# Fitting a minibinder to an HMA domain

A phenylalanine sits between two cysteines at the start of a helix, offering an aromatic ring for a partner to lean against. It belongs to our target, an HMA domain-containing protein from Alphaproteobacteria.

The target sequence is: MKKFKNAILMTTLLIGLSLTSNMAFANTPSQALVTVNGLVCDFCARALDKVFTKQEAVEDIDVNLDTKLITIDFKPEQSLEEEKIKELITDSGYDVVDVEFKE

The starting design, an 87-residue minibinder, is: SSMAKLVDFIFDVLFELRDKPDNRDFYKFFMKKLKDFFKNNPDPSFKDLKKFLKKAFDEYKKKSGNYSKEIEEARKKMLKMVDIFQN

Predicted complex (target, then binder):
């Protein structure tokens, strides 16, 4: 005896996998590139070198007098907030033109 | 150069002062004065720098009620180091 079973399984497996998107916001940048006004002398480079190398998050700093660009290399998974970078530079008597973070 | 080494020492002293919150107003004042001095005197003599340092410390002392012991110690360190480099 063979019977065909009409089982209408409305399988609404519309289970949206709500993976927590807590990782969607921030990558820790590896560098900050800072453009400043008034960066014209070796004296200026020495001041900024001292200020930034004292910060725990900073691995290295490069001050290019020709391009007026400061490159701040951060330690792994560390950084400085833009407002902290501006504070340190402004406290040292320079004007910040731009801050760009790089991964 | 001898001037570059002296300037580096001055910044080391200033940065140590900045570590204490009570001295941050002095740090800001002195950094601005120092920057303006080198902008206007790109190749100063040791005598010019010494005169500038004395004047800058005196100016802050007159204007501020917060001339700390650390600031006076910094003044002594800087002037002593200038004297060493002048010899």
């Amino acid at each position: 005896m063979k019977k065909f079973k009409n089982a209408i399984l409305m399988t609404t497996l519309l289970i949206g996998l709500s993976l927590t998107s807590n990782m969607a916001f921030a990558n820790t940048p590896s560098q900050a590139l800072v453009t400043v006004n008034g960066l014209v002398c070796d004296f200026c480079a020495r001041a900024l070198d001292k200020v930034f190398t004292k910060q725990e998050a900073v691995e290295d700093i490069d001050v290019n007098l020709d391009t007026k660009l400061i490159t701040i290399d951060f330690k792994p998974e560390q950084s400085l907030e833009e407002e902290k970078i501006k504070e340190l530079i402004t406290d040292s008597g320079y004007d910040v033109v731009d801050v760009e973070f790089k991964e | 150069s001898s001037m570059a080494k002296l300037v580096d020492f001055i910044f080391d002293v200033l940065f140590e002062l900045r570590d204490k919150p009570d001295n941050r107003d002095f740090y800001k004042f002195f950094m601005k004065k120092l920057k303006d001095f080198f902008k206007n005197n790109p190749d100063p003599s040791f005598k010019d720098l010494k005169k500038f340092l004395k004047k800058a410390f005196d100016e802050y002392k007159k204007k501020s009620g917060n001339y700390s012991k650390e600031i006076e110690e910094a003044r002594k360190k800087m002037l002593k180091m200038v004297d060493i480099f002048q010899n």

All structures and binding effects here are computed rather than measured. Each variant makes one replacement in the binder and is compared with the reference, the best design so far. At first that is the starting design, which cannot be placed on the target with confidence.

## The faces of binder helices 1 and 2

Here's the takeaway for R24L: predicted binding holds steady. The new leucine, in helix 2, only grazes target D91, and the arginine has no reliable contacts for comparison. A hydrocarbon side chain has little to offer a carboxylate, which may be why nothing is gained. R24 stays.

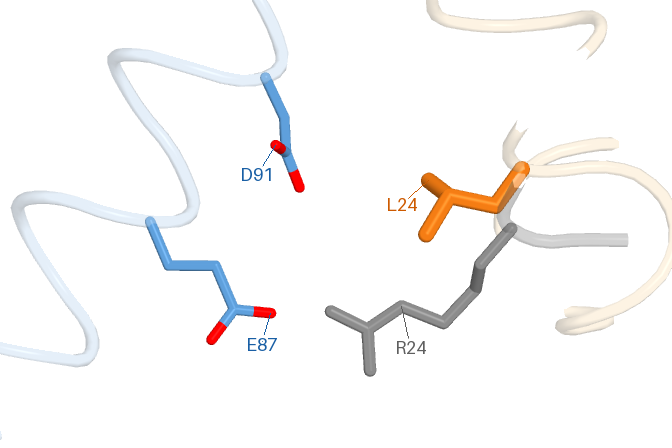
R24L near target E87 and D91, with the old side chain gray, the new one orange and target residues blue. These views use one predicted model apiece and draw its polar contacts as dashes; only those that persist from model to model count as bonds in the text.

Swapping in D12F is predicted to weaken binding. This helix 1 replacement trades a small acid for a large hydrophobic ring. Neither design has a dependable position on the target, so contacts cannot explain the loss. The reference keeps D12.

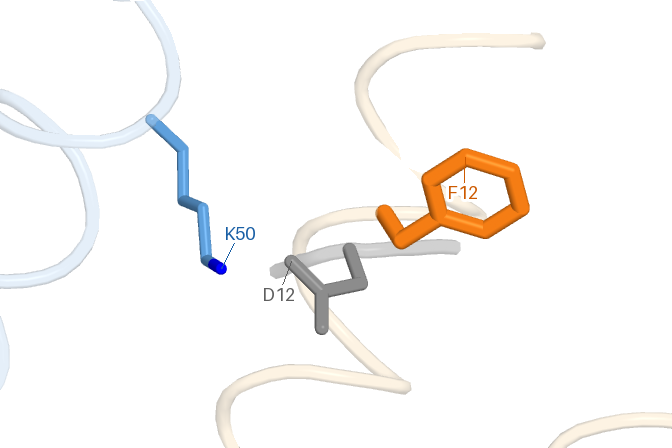
D12F in the binder, shown with target K50.

Predicted affinity for the F38Y variant stays about the same. The tyrosine, in helix 2, rests against target C41 and F43, a plausible setting for an aromatic ring. The phenylalanine's contacts are uncertain at this stage, and adding a hydroxyl brings no evident advantage, so F38 remains.

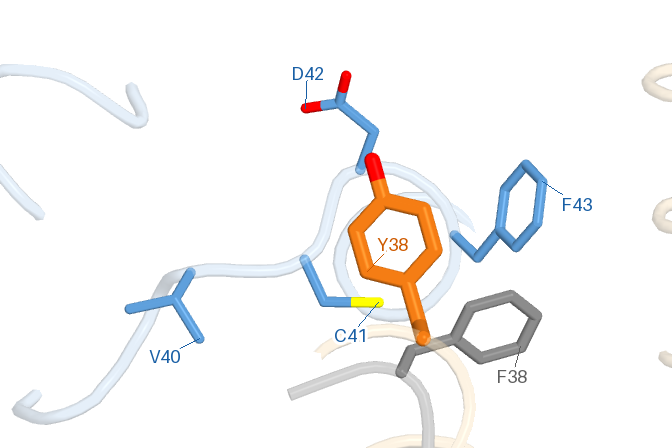
F38Y beside target V40, C41, D42 and F43.

F15Y in the binder is expected to raise affinity for the target. Where the phenylalanine design has no settled placement, this one does, with Y15 of helix 1 lying against target V51 and K54. Tyrosine may suit this mixed surface because its ring can cover valine and the carbon chain of lysine while its hydroxyl tolerates polar surroundings. F15Y is carried forward in the new reference.

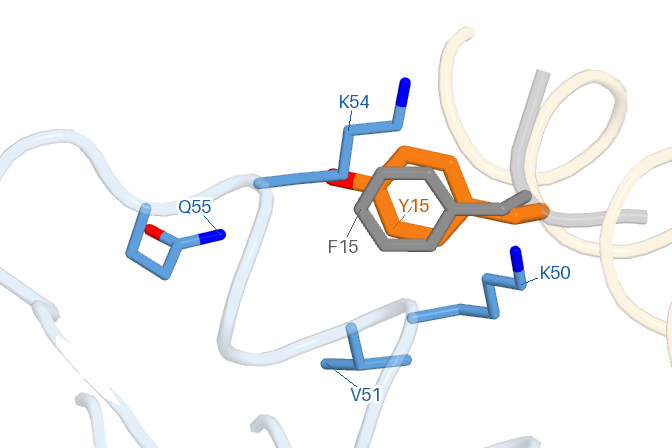
F15Y with target K50, V51, K54 and Q55.

## The early turns of binder helix 1

The D8F variant is predicted to bind far less avidly than the reference. Binder D8 forms salt bridges with target R46 and K50, which lie about a helical turn apart. Phenylalanine cannot pair with either positive charge, and the modelled complex becomes unreliable. Losing that attraction is the likely cause, and D8 is retained.

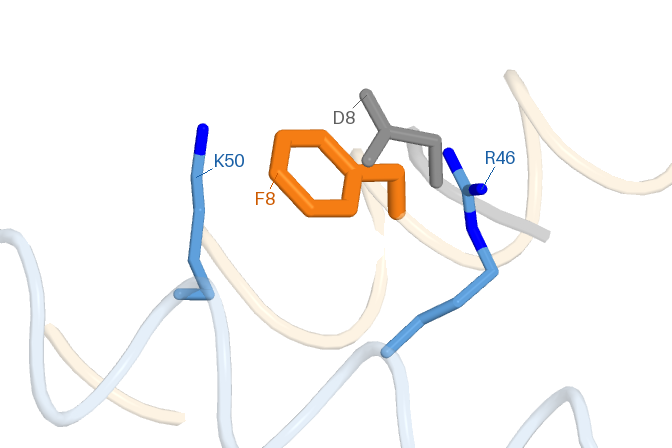
D8F shown with target R46 and K50.

For A4M, the takeaway is that computed binding hardly moves. Alanine just brushes target F43 and R46, whereas the longer methionine settles against both. The fuller contact brings no clear benefit, perhaps because holding a flexible side chain still has a cost of its own. The reference keeps A4.

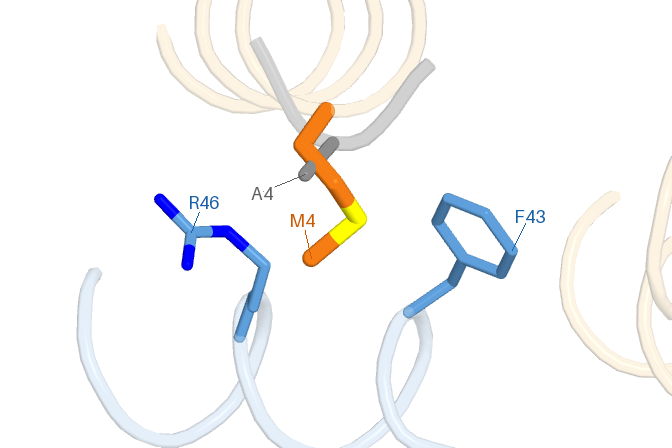
A4M next to target F43 and R46.

## Binder helix 2 and the target's loops

Swapping in K35H is expected to leave an equally good binder. The lysine lies against target C44, G93 and Y94. Histidine keeps the C44 and Y94 contacts, gives up G93 and makes a hydrogen bond to the backbone of target G38. This looks like an even trade, a reminder that a new hydrogen bond need not be a net gain. K35 stays.

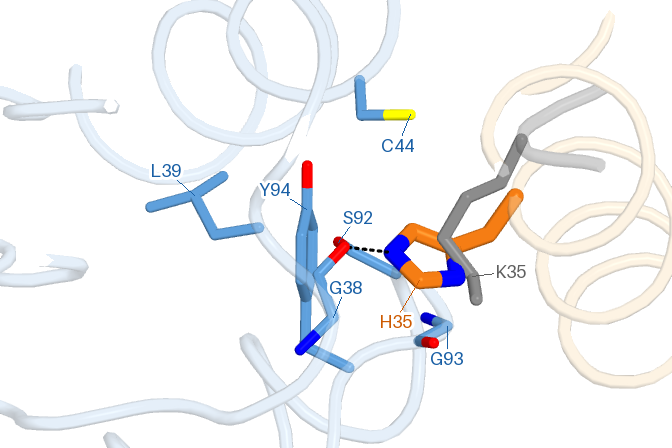
K35H among target G38, C44, G93 and Y94.

Predicted affinity for the K32L variant is essentially unchanged. Binder K32 has no persistent contact with the target, and leucine only skims target G93. The position seems too peripheral for a hydrophobic side chain to bury much surface, and the replacement is not kept.

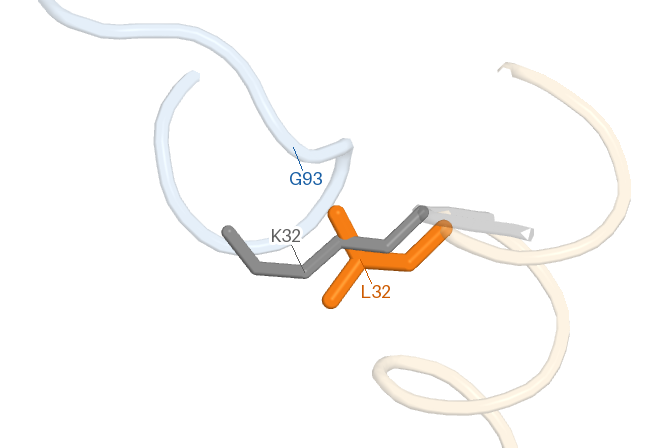
K32L shown with target G93.

## Binder helix 1 along the target's basic helix

D12M in the binder is expected to lower affinity for the target. In the current reference, D12 lies against target K50 and forms a salt bridge with it. Methionine has no charge to offer, and the binder's placement becomes uncertain. The missing acid could also account for the earlier D12F result. D12 remains.

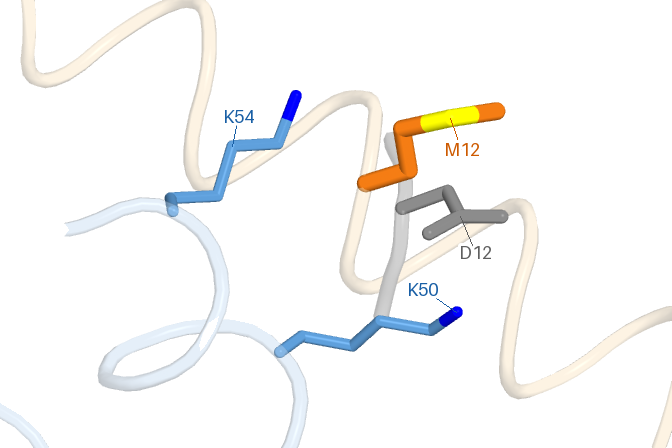
D12M with target K50 and K54.

The D8W variant is predicted to bind much less avidly than the reference. The aspartate's salt bridges to target R46 and K50 are lost, and no trustworthy arrangement takes their place. Tryptophan and phenylalanine fare alike here, which suggests a need for negative charge, although both also add bulk and the two effects cannot be separated. D8 stays.

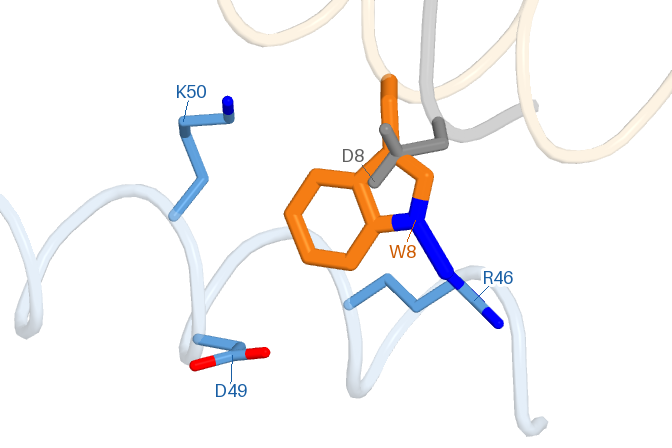
D8W near target R46, D49 and K50.

The takeaway for D12E is that predicted binding holds level. Glutamate preserves the salt bridge with target K50, though it does not nestle against the lysine as aspartate does. Set beside D12F and D12M, this suggests that charge matters more at position 12 than exact length. With no gain, the reference keeps aspartate.

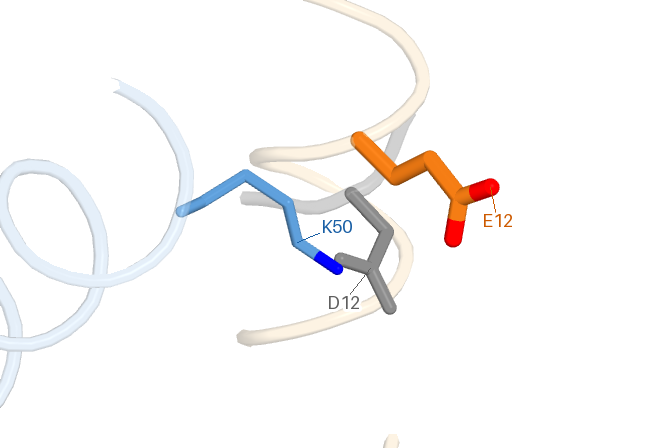
D12E alongside target K50.

Swapping in Y15H is expected to give a weaker binder. Tyrosine covers target V51 and K54, but with histidine the complex is no longer well defined. The smaller, more polar ring probably covers that surface less well. Since phenylalanine also falls short, the position appears to favor a six-membered ring and a hydroxyl together. Y15 is retained.

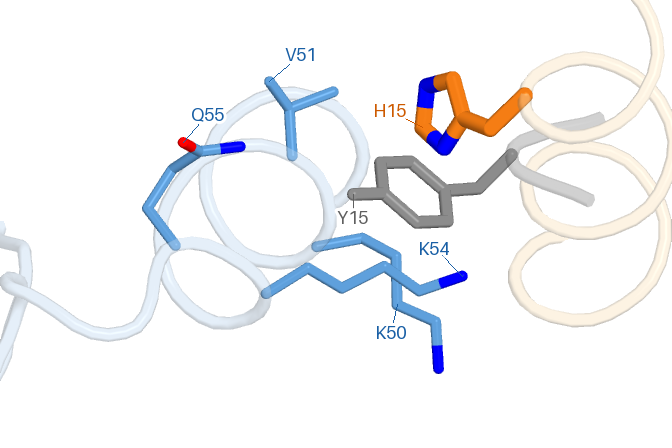
Y15H with target K50, V51, K54 and Q55.

## Along binder helix 2

Predicted affinity for the M31R variant goes down. Binder M31 rests on target S92, while the arginine variant cannot be positioned reliably. Methionine is flexible and uncharged, so it adapts well to a close fit. Arginine may bring too much bulk, or a charge with no suitable partner. M31 stays.

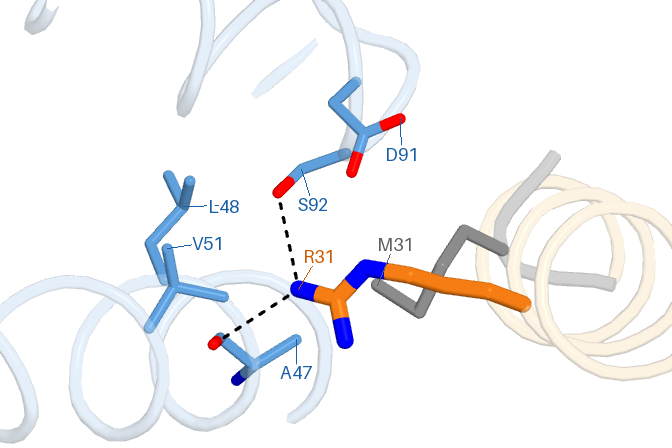
M31R among target A47, L48, V51, D91 and S92.

K39S in the binder is expected to increase affinity for the target. The lysine leans on target L39, whereas serine lightly touches target C41 and C44. Such faint contacts do not explain the gain by themselves. One possibility is that a short, neutral side chain is easier to accommodate beside the cysteines than a long, charged one. K39S joins F15Y in the reference.

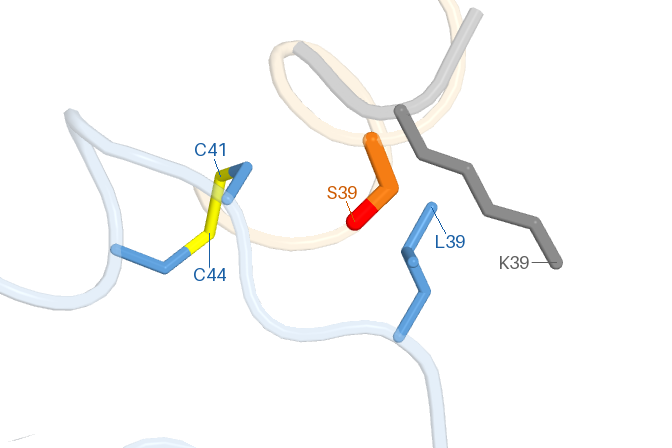
Binder replacement K39S beside target L39, C41 and C44.

The Y27R variant is predicted to bind far less avidly than this new reference. Binder Y27 lies against target D91, and with arginine the binder has no dependable placement. A positive charge near an aspartate looks attractive on paper, but a salt bridge needs suitable geometry. The tyrosine's broad ring probably supplies a fit that arginine cannot reproduce, and Y27 is kept.

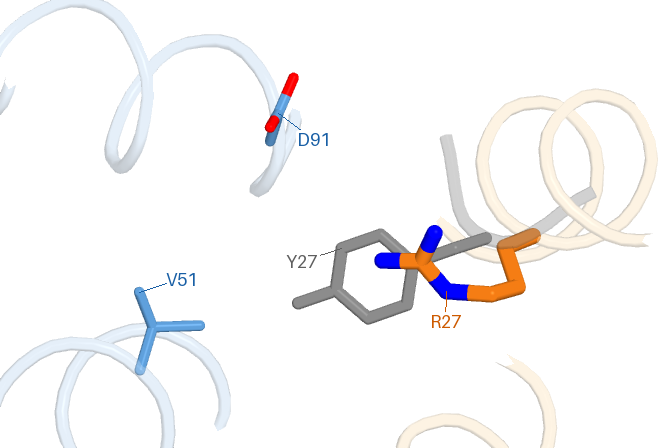
Y27R shown with target V51 and D91.

## The middle and far end of binder helix 1

For R18L, the takeaway is little change in predicted binding. Binder R18 forms salt bridges with target E87 and D91, but also sits near the positive charge of target K84. Leucine makes no lasting contact, and elsewhere binder F11 loses its contact with target F43. Relief from repulsion may offset these losses, or the bridges may contribute little in the first place. R18 stays.

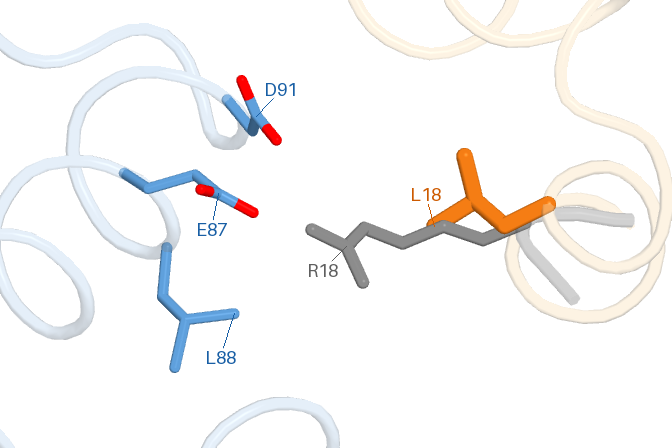
R18L near target E87, L88 and D91.

Swapping in F11Y is predicted to give a much stronger binder. The phenylalanine rests against target F43, R46 and A47. Tyrosine keeps the R46 and A47 contacts and now engages F43 through a hydrogen bond to its backbone, while binder P44, in a loop, comes to lie against F43 as well. The hydroxyl plausibly fixes the ring in place and helps seat the binder around this part of the target. F11Y is carried forward.

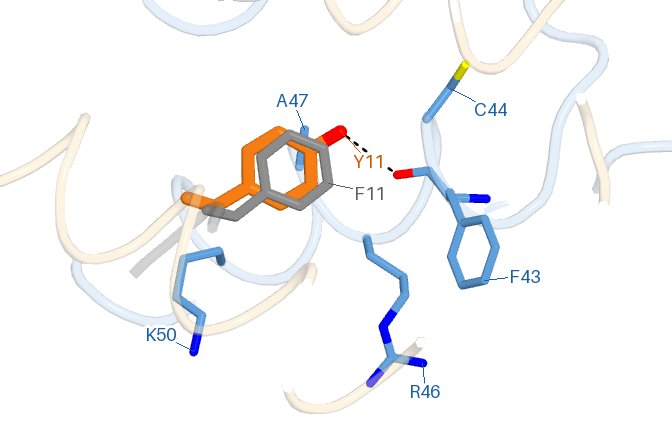
F11Y with target F43, C44, R46, A47 and K50.

## The whole interface

The best design overall combines F11Y, F15Y and K39S. Its predicted binding is far better than that of the starting design, and its interface is modelled with confidence.

Its sequence is: SSMAKLVDFIYDVLYELRDKPDNRDFYKFFMKKLKDFFSNNPDPSFKDLKKFLKKAFDEYKKKSGNYSKEIEEARKKMLKMVDIFQN

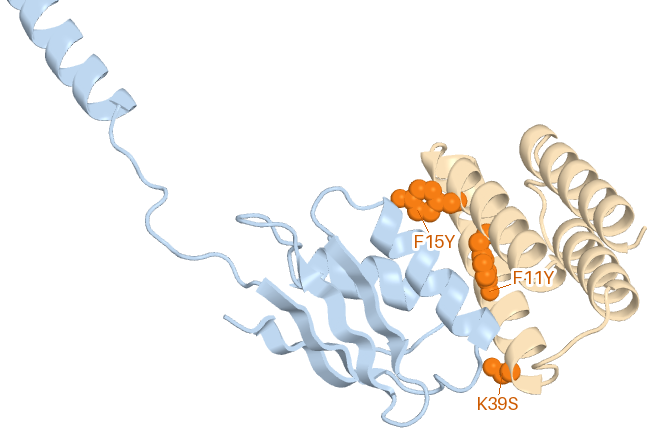
The final complex, with the target pale blue, the binder pale orange and the side chains from F11Y, F15Y and K39S as orange spheres.

The predictions favor a binder that surrounds target F43 with nonpolar side chains, here M3, V7, F38 and P44. Along helix 1 they favor tyrosine over phenylalanine at position 11, where it reaches the backbone of target F43, and at position 15, where it covers target V51 and K54. The same helix needs acids facing the target's basic residues: aspartate at position 8 for R46 and K50, and aspartate or glutamate at position 12 for K50.

On binder helix 2, the predictions favor keeping the aromatic Y27 against target D91 and the uncharged M31 against target S92, with a small serine in place of lysine at position 39. Binder positions 4, 18, 24, 32, 35 and 38 each tolerate the one alternative tried, without benefiting from it.

The predictions argue against hydrophobic replacements for the binder's acids at positions 8 and 12, histidine at 15, and arginine at 27 or 31. The steepest expected losses come from putting a large ring at position 8 or an arginine at position 27.